The target is ribosomal silencing factor RsfS from Chloroflexota.

Target sequence: MLEHINNTTNNSASDAARLTLDVASEKNATDIILMDMRSVCSFTDYFVVATAESRRQMQALVDDIDDTLRKLGTKPNHIEGTTEGGWILLDYVDFIVHVFSPEERDNYQIERYWRNAPVIFKIQ

Starting antibody Fv, numbered sequentially along each chain: VH: QVQLKESGPGLVAPSQSLSITCTVSGFSLTRYHINWVRQPPGKGLEWLGMISSKGSTTYNSALKSRLSISKDNSKSQVFLKMNSLHTDDTARYYCARLRIFGLDYWGQGTTLTVSS VL: DIQMTQSPASLSASVGETVTITCRASGNIVIMLAWYQQKQGKSPQLLVYYSNRLEDGVPSRFSGSGSGTQYSLKINSLQPEDFGSYYCQHNSPNGATFGGGTKLEIK

In silico complex, binder last:
Amino acid sequence: MLEHINNTTNNSASDAARLTLDVASEKNATDIILMDMRSVCSFTDYFVVATAESRRQMQALVDDIDDTLRKLGTKPNHIEGTTEGGWILLDYVDFIVHVFSPEERDNYQIERYWRNAPVIFKIQ
Amino acid sequence: QVQLKESGPGLVAPSQSLSITCTVSGFSLTRYHINWVRQPPGKGLEWLGMISSKGSTTYNSALKSRLSISKDNSKSQVFLKMNSLHTDDTARYYCARLRIFGLDYWGQGTTLTVSS
Amino acid sequence: DIQMTQSPASLSASVGETVTITCRASGNIVIMLAWYQQKQGKSPQLLVYYSNRLEDGVPSRFSGSGSGTQYSLKINSLQPEDFGSYYCQHNSPNGATFGGGTKLEIK
């Protein structure tokens, strides 16, 4: 459960992004990070990035994120990618969730490209 | 069905200002980002700027001092304004919808001619 | 500011040939690259995003590849409808940059 942390930020997006990070951790995803994109990106406020070790785990994580956030009234704008491709993106407009296989996490190097974005949380 | 349509003045004199309107349908401006791109006759594409779903703007650094992008979500309209026009600003002007990693829908474009 | 150098500027080929268009970035763009096709008199259309992902409805004879500073669009077995102009584009947090374009003409 996320603690209330908002005195100066967008409560809805920040809270939903942190919840997504918790869901990923509970589903045993690895290399989970929450990145603050607001100073480096004009199209979204946060990235959540996680690694799923198998296709089955990836699909289960994506389904659980989608289900959990919908119960709180947060619906994705679209979902892109496949487990076979090793990358699924959930676009919530104000934050973006990236779920990668280990191989595609290394290939895309999301953290390196966005290295100027502050990392708010990191879960190994 | 997703559509974008640009409308503008067509012909404008140098040193004056341009206003082009992009009217969108089939999606909400509160959920998608809109980019402006121009193409001079016989030349390539040049990115001008973007307005995000939340209203924040980013501009081509070479043109930033002359550009302003705004929108009206309730009218489904995005506005491009450009001051201090030169003949080099003659081009076809497009608005296009950004999906995270690419401009997936484009308007037909509207031609602006800057001449005395 | 990232510069995109696209080559060749023009290319002549026959139906059935395989062609490759390249795009070089002045710095590492970490596969944040898209390809567009523009037929004469028409608006550009997205072909490839994220370096190698095909947009829905794009024929599988198109493929994108590359990483770092070097990227390519390959068109296998050219069809008559493939002739036109092609542009690469880097998407960045601070904007976007197009390559100079490649005009693909029928031989």

All structures and binding changes described here are computed predictions, not experimental observations.

## Light I31R

The first variant puts arginine in place of light I31, a CDR-L1 residue lying against target Y108. It ranks worse than the starting design, which remains the template. No reliable pose emerges, so we can only suppose that a long, charged side chain suits this aromatic neighbor poorly.

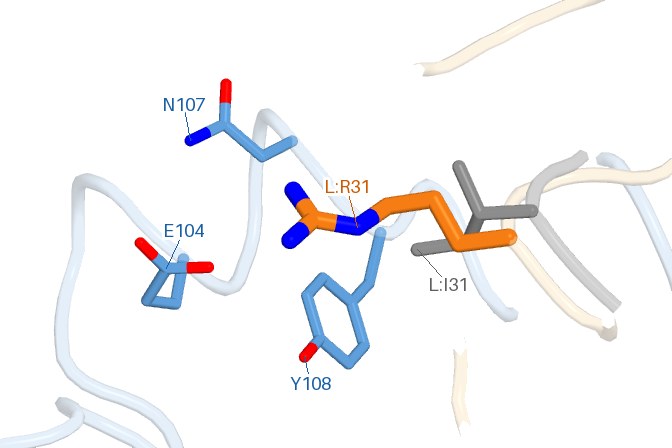
Light I31R near target E104, N107 and Y108, with the old side chain gray, the new one orange and the target's residues blue. The close-ups each come from a single predicted structure, whose polar contacts are dashed; the discussion ignores those that don't recur across predictions.

## Light P93A

In CDR-L3, light P93 rests on target V40, Y113 and W114. Substituting alanine is predicted to be beneficial, and this variant becomes the template. Alanine touches target C41 and W114, heavy Y32 gains a hydrogen bond to target H78, and CDR-H3 rearranges its hydrophobic contacts. Removing the proline ring may let the whole interface settle differently.

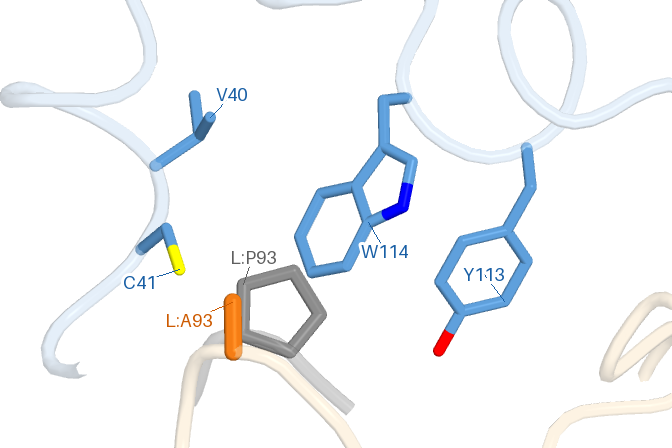
Light P93A with target V40, C41, Y113 and W114.

## Heavy Y32F and light Y49F

Two tyrosines lose their hydroxyls together. Heavy Y32 in CDR-H1 contacts target N77 and hydrogen-bonds to H78, while framework residue light Y49 hydrogen-bonds to target E80. The calculation strongly disfavors the pair. The phenylalanines still touch target N77 and E80, but both hydrogen bonds are gone. That probably explains the penalty, though we cannot divide it between the substitutions.

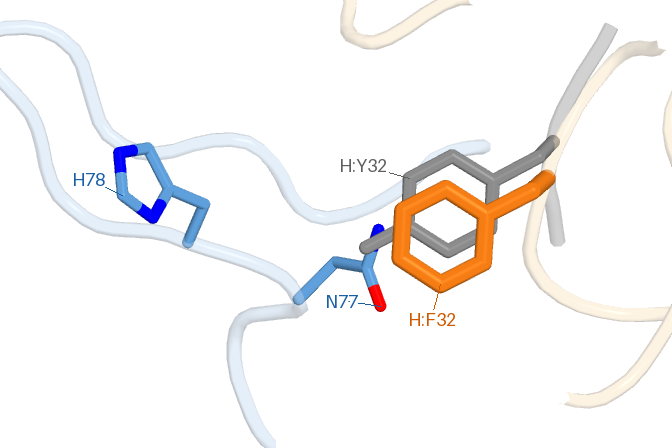
Heavy Y32F beside target N77 and H78.

## Heavy R99Y

Heavy R99 in CDR-H3 leans on target H78 and forms a salt bridge with E80, both on a strand. With tyrosine here, the variant ranks far worse. Its pose is uncertain, but a neutral ring cannot pair with a carboxylate as arginine does, making the lost charge a likely cause.

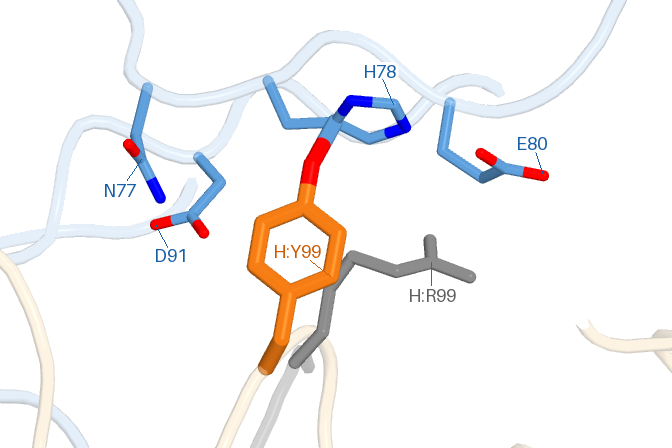
Heavy R99Y among target N77, H78, E80 and D91.

## Light Y50L

This substitution exchanges the ring of light Y50, which meets target W87 from CDR-L2, for leucine. The predicted effect is negative. Leucine still reaches the tryptophan, while light R53 loses touch with it and some packing is gained elsewhere. These contacts offer no clear explanation.

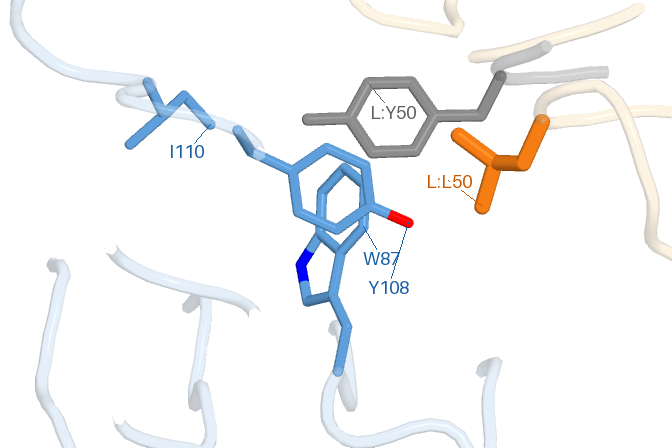
Light Y50L with target W87, Y108 and I110.

## Light S92P

Light S92 in CDR-L3 only grazes target Y113. Proline here is predicted to be neutral, so the template keeps serine. The new ring sits against target Y113, but heavy Y32 loses its hold on target H78, and the gains and losses may simply cancel.

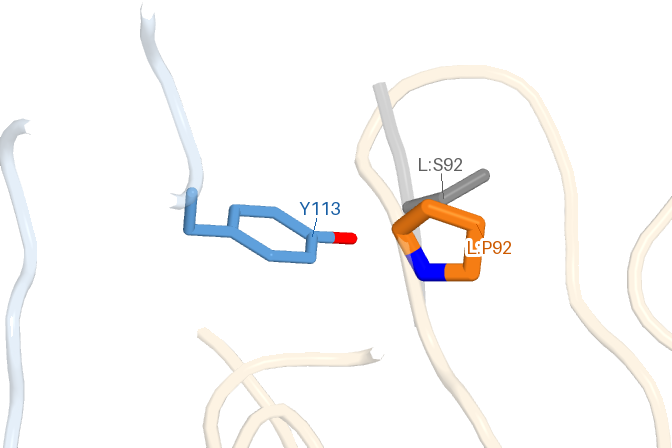
Light S92P next to target Y113.

## Heavy S52R

Heavy S52 in CDR-H2 makes only glancing contact with target S42. The arginine variant ranks far better and takes over as the template. Heavy R52 lies along target T44 and forms salt bridges with D45 and D94, acidic loop residues that serine does not reach. The pose also shifts, bringing heavy L98 onto target F43. Charge complementarity is the likeliest source of the gain.

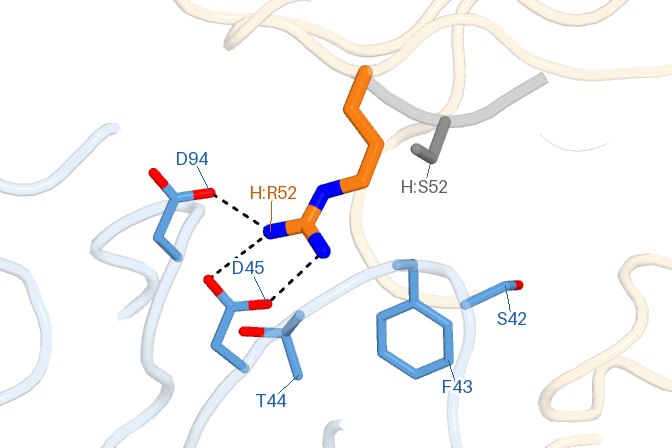
Heavy S52R with target S42, F43, T44, D45 and D94.

## Heavy R52E and light Y50F

Glutamate replaces heavy R52, the partner of target D45 and D94, while phenylalanine replaces light Y50 against target W87. The predicted effect is strongly negative, and the complex cannot be modelled with confidence. Repulsion between the glutamate and the aspartates is the natural suspect, although neither substitution is tested alone.

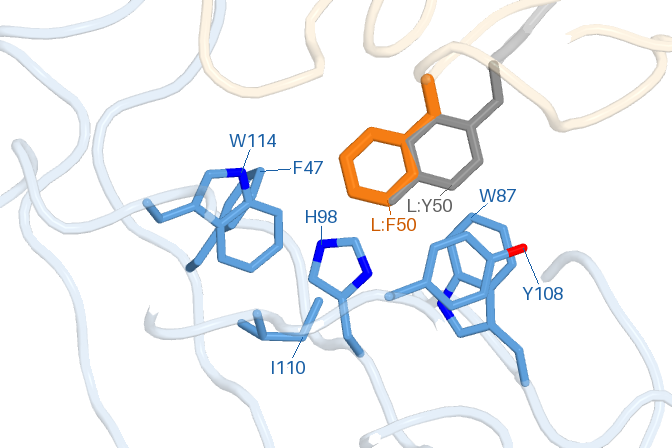
Light Y50F amid target F47, W87, H98, Y108, I110 and W114.

## Heavy Y32L

Heavy Y32, still touching target N77 and hydrogen-bonded to H78, now becomes leucine. This is predicted to be highly deleterious. Leucine stays against target N77 but offers nothing to H78, and neighboring heavy R31 loses its hydrogen bonds to N77. Together with the phenylalanine variant, this suggests that tyrosine's reach and hydroxyl help anchor CDR-H1.

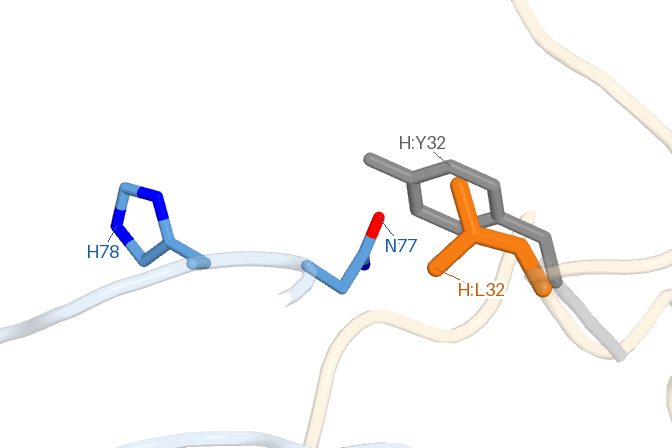
Heavy Y32L beside target N77 and H78.

## Heavy F101Y

Here a hydroxyl is added to heavy F101, which sits against target F43 and L89 from CDR-H3. The variant ranks about level with the template and is not kept. Tyrosine retains target F43 and trades L89 for F47, so either ring seems to serve on this hydrophobic surface.

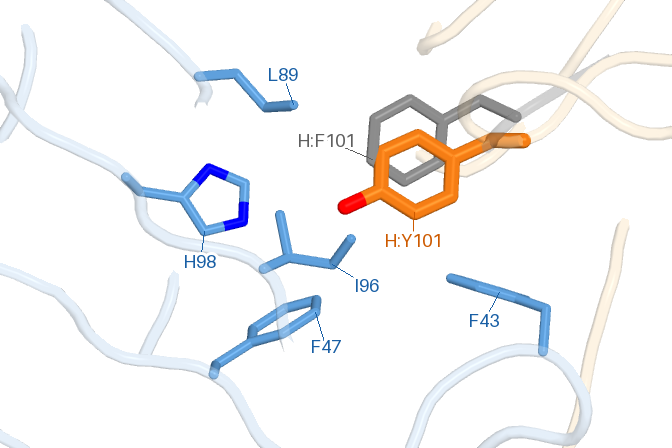
Heavy F101Y with target F43, F47, L89, I96 and H98.

## Light Y50V

Valine is next to replace light Y50 against target W87. The calculation shows no real preference, and tyrosine stays. Valine maintains the contact, and light N91 gains hydrogen bonds to target S42. An aromatic ring therefore seems dispensable here. Why valine fares better than leucine is unclear, particularly as the template has changed between them.

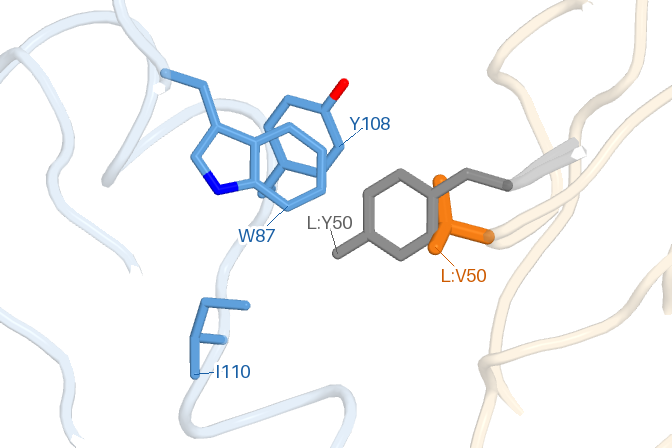
Light Y50V with target W87, Y108 and I110.

## Light A93G

In the current template, light A93 touches target V40 and shares a backbone hydrogen bond with it. Trimming it to glycine has a neutral predicted effect, and alanine is retained. The hydrogen bond survives while the packing goes, suggesting that the backbone matters more than the methyl group.

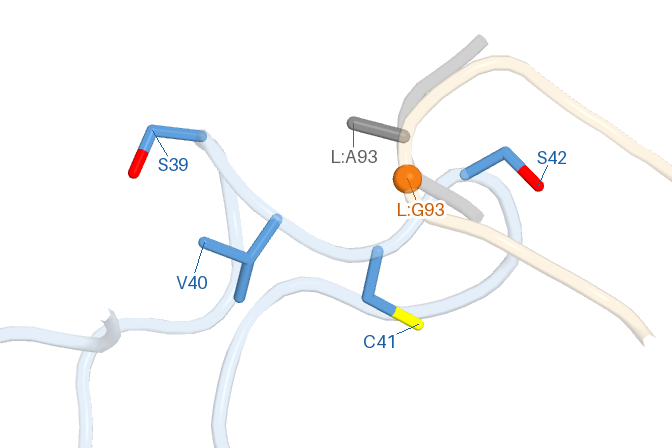
Light A93G alongside target S39, V40, C41 and S42.

## Heavy R31D

From CDR-H1, heavy R31 hydrogen-bonds to the backbone of target K75 and P76 and both bonds to and lies against N77. Aspartate is disfavored by the calculation. Of these contacts, only the bond from its own backbone to target N77 remains. A short carboxylate presumably cannot replace arginine as a donor to backbone carbonyls, even with a target lysine nearby.

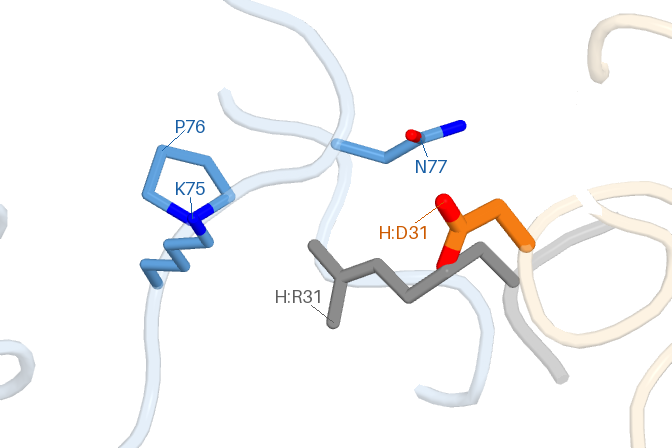
Heavy R31D with target K75, P76 and N77.

## Heavy R52L and light N52G

This variant substitutes leucine for heavy R52, paired with target D45 and D94, and glycine for light N52, a CDR-L2 residue that just brushes target Y108. It ranks far worse. Leucine only skims target S42 and F43, and glycine makes no lasting contact. The missing salt bridges probably dominate, given what arginine brought on its own, but glycine may contribute.

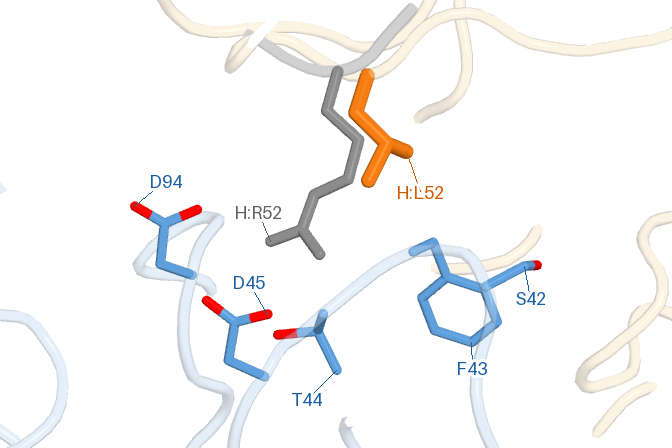
Heavy R52L with target S42, F43, T44, D45 and D94.

## Heavy R99K

Lysine takes the place of heavy R99, which contacts target H78 and pairs with E80. The substitution is predicted to be neutral, leaving the template unchanged. Lysine preserves both interactions. Set beside the tyrosine result, this points to a long, positively charged side chain as the requirement.

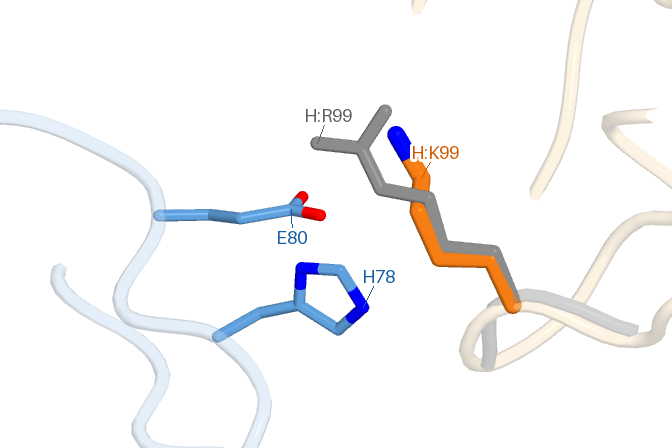
Heavy R99K with target H78 and E80.

## Heavy L98F and G102Y

Two CDR-H3 residues become aromatic: heavy L98, which rests on target F43, and heavy G102, which has no consistent contact. The calculation favors this variant, and both substitutions are kept. Heavy F98 stays against target F43, and heavy Y102 adds a hydrogen bond to target E80. Ring-to-ring packing and the new polar contact are both plausible contributors, and we cannot separate them.

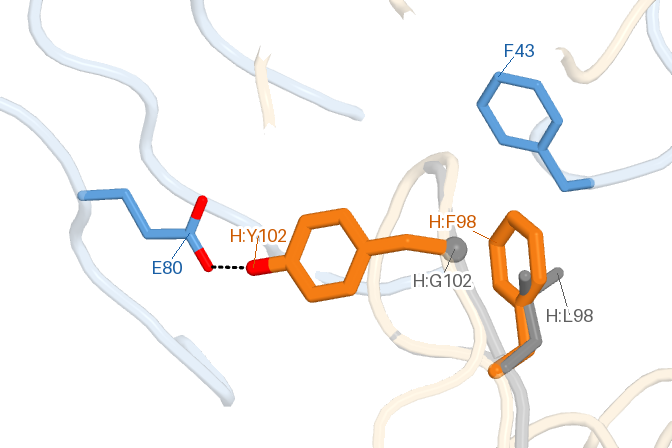
Heavy L98F and G102Y with target F43 and E80.

## The resulting design

The best design carries light P93A and heavy S52R, L98F and G102Y. It ranks far better than the start, and its interface is predicted with confidence.

Final sequence: VH: QVQLKESGPGLVAPSQSLSITCTVSGFSLTRYHINWVRQPPGKGLEWLGMIRSKGSTTYNSALKSRLSISKDNSKSQVFLKMNSLHTDDTARYYCARFRIFYLDYWGQGTTLTVSS VL: DIQMTQSPASLSASVGETVTITCRASGNIVIMLAWYQQKQGKSPQLLVYYSNRLEDGVPSRFSGSGSGTQYSLKINSLQPEDFGSYYCQHNSANGATFGGGTKLEIK

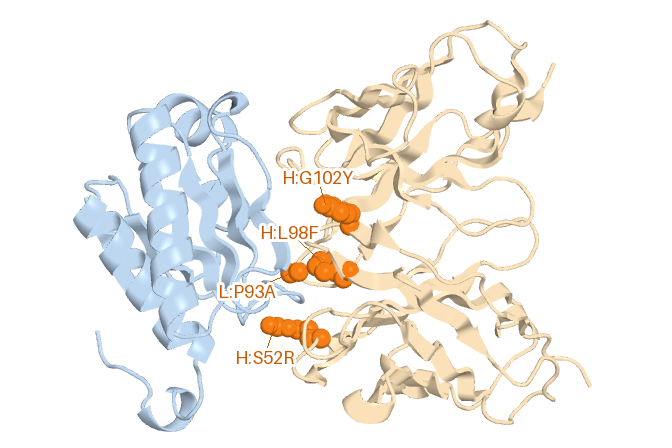
The final complex, with the target pale blue, the binder pale orange and the side chains that differ from the start as orange spheres.

## What RsfS wants from a binder

The predictions favor long, basic side chains opposite the target's acidic residues: arginine at heavy 52 for target D45 and D94, and arginine or lysine at heavy 99 for target E80. Along target K75 to H78, they favor hydrogen bonding from arginine at heavy 31 and tyrosine at heavy 32.

Around target F43, the preferred design has phenylalanine at heavy 98, introduced together with tyrosine at heavy 102 facing target E80, and heavy 101 accepts phenylalanine or tyrosine. On the light chain, position 93 does best with a small residue beside target V40, and position 50 tolerates tyrosine or valine near target W87.

The calculation argues against removing the positive charge at heavy 52 or 99, placing an acid at heavy 31, or making heavy 32 purely hydrophobic. It also disfavors leucine at light 50, and arginine in place of the isoleucine at light 31 against target Y108.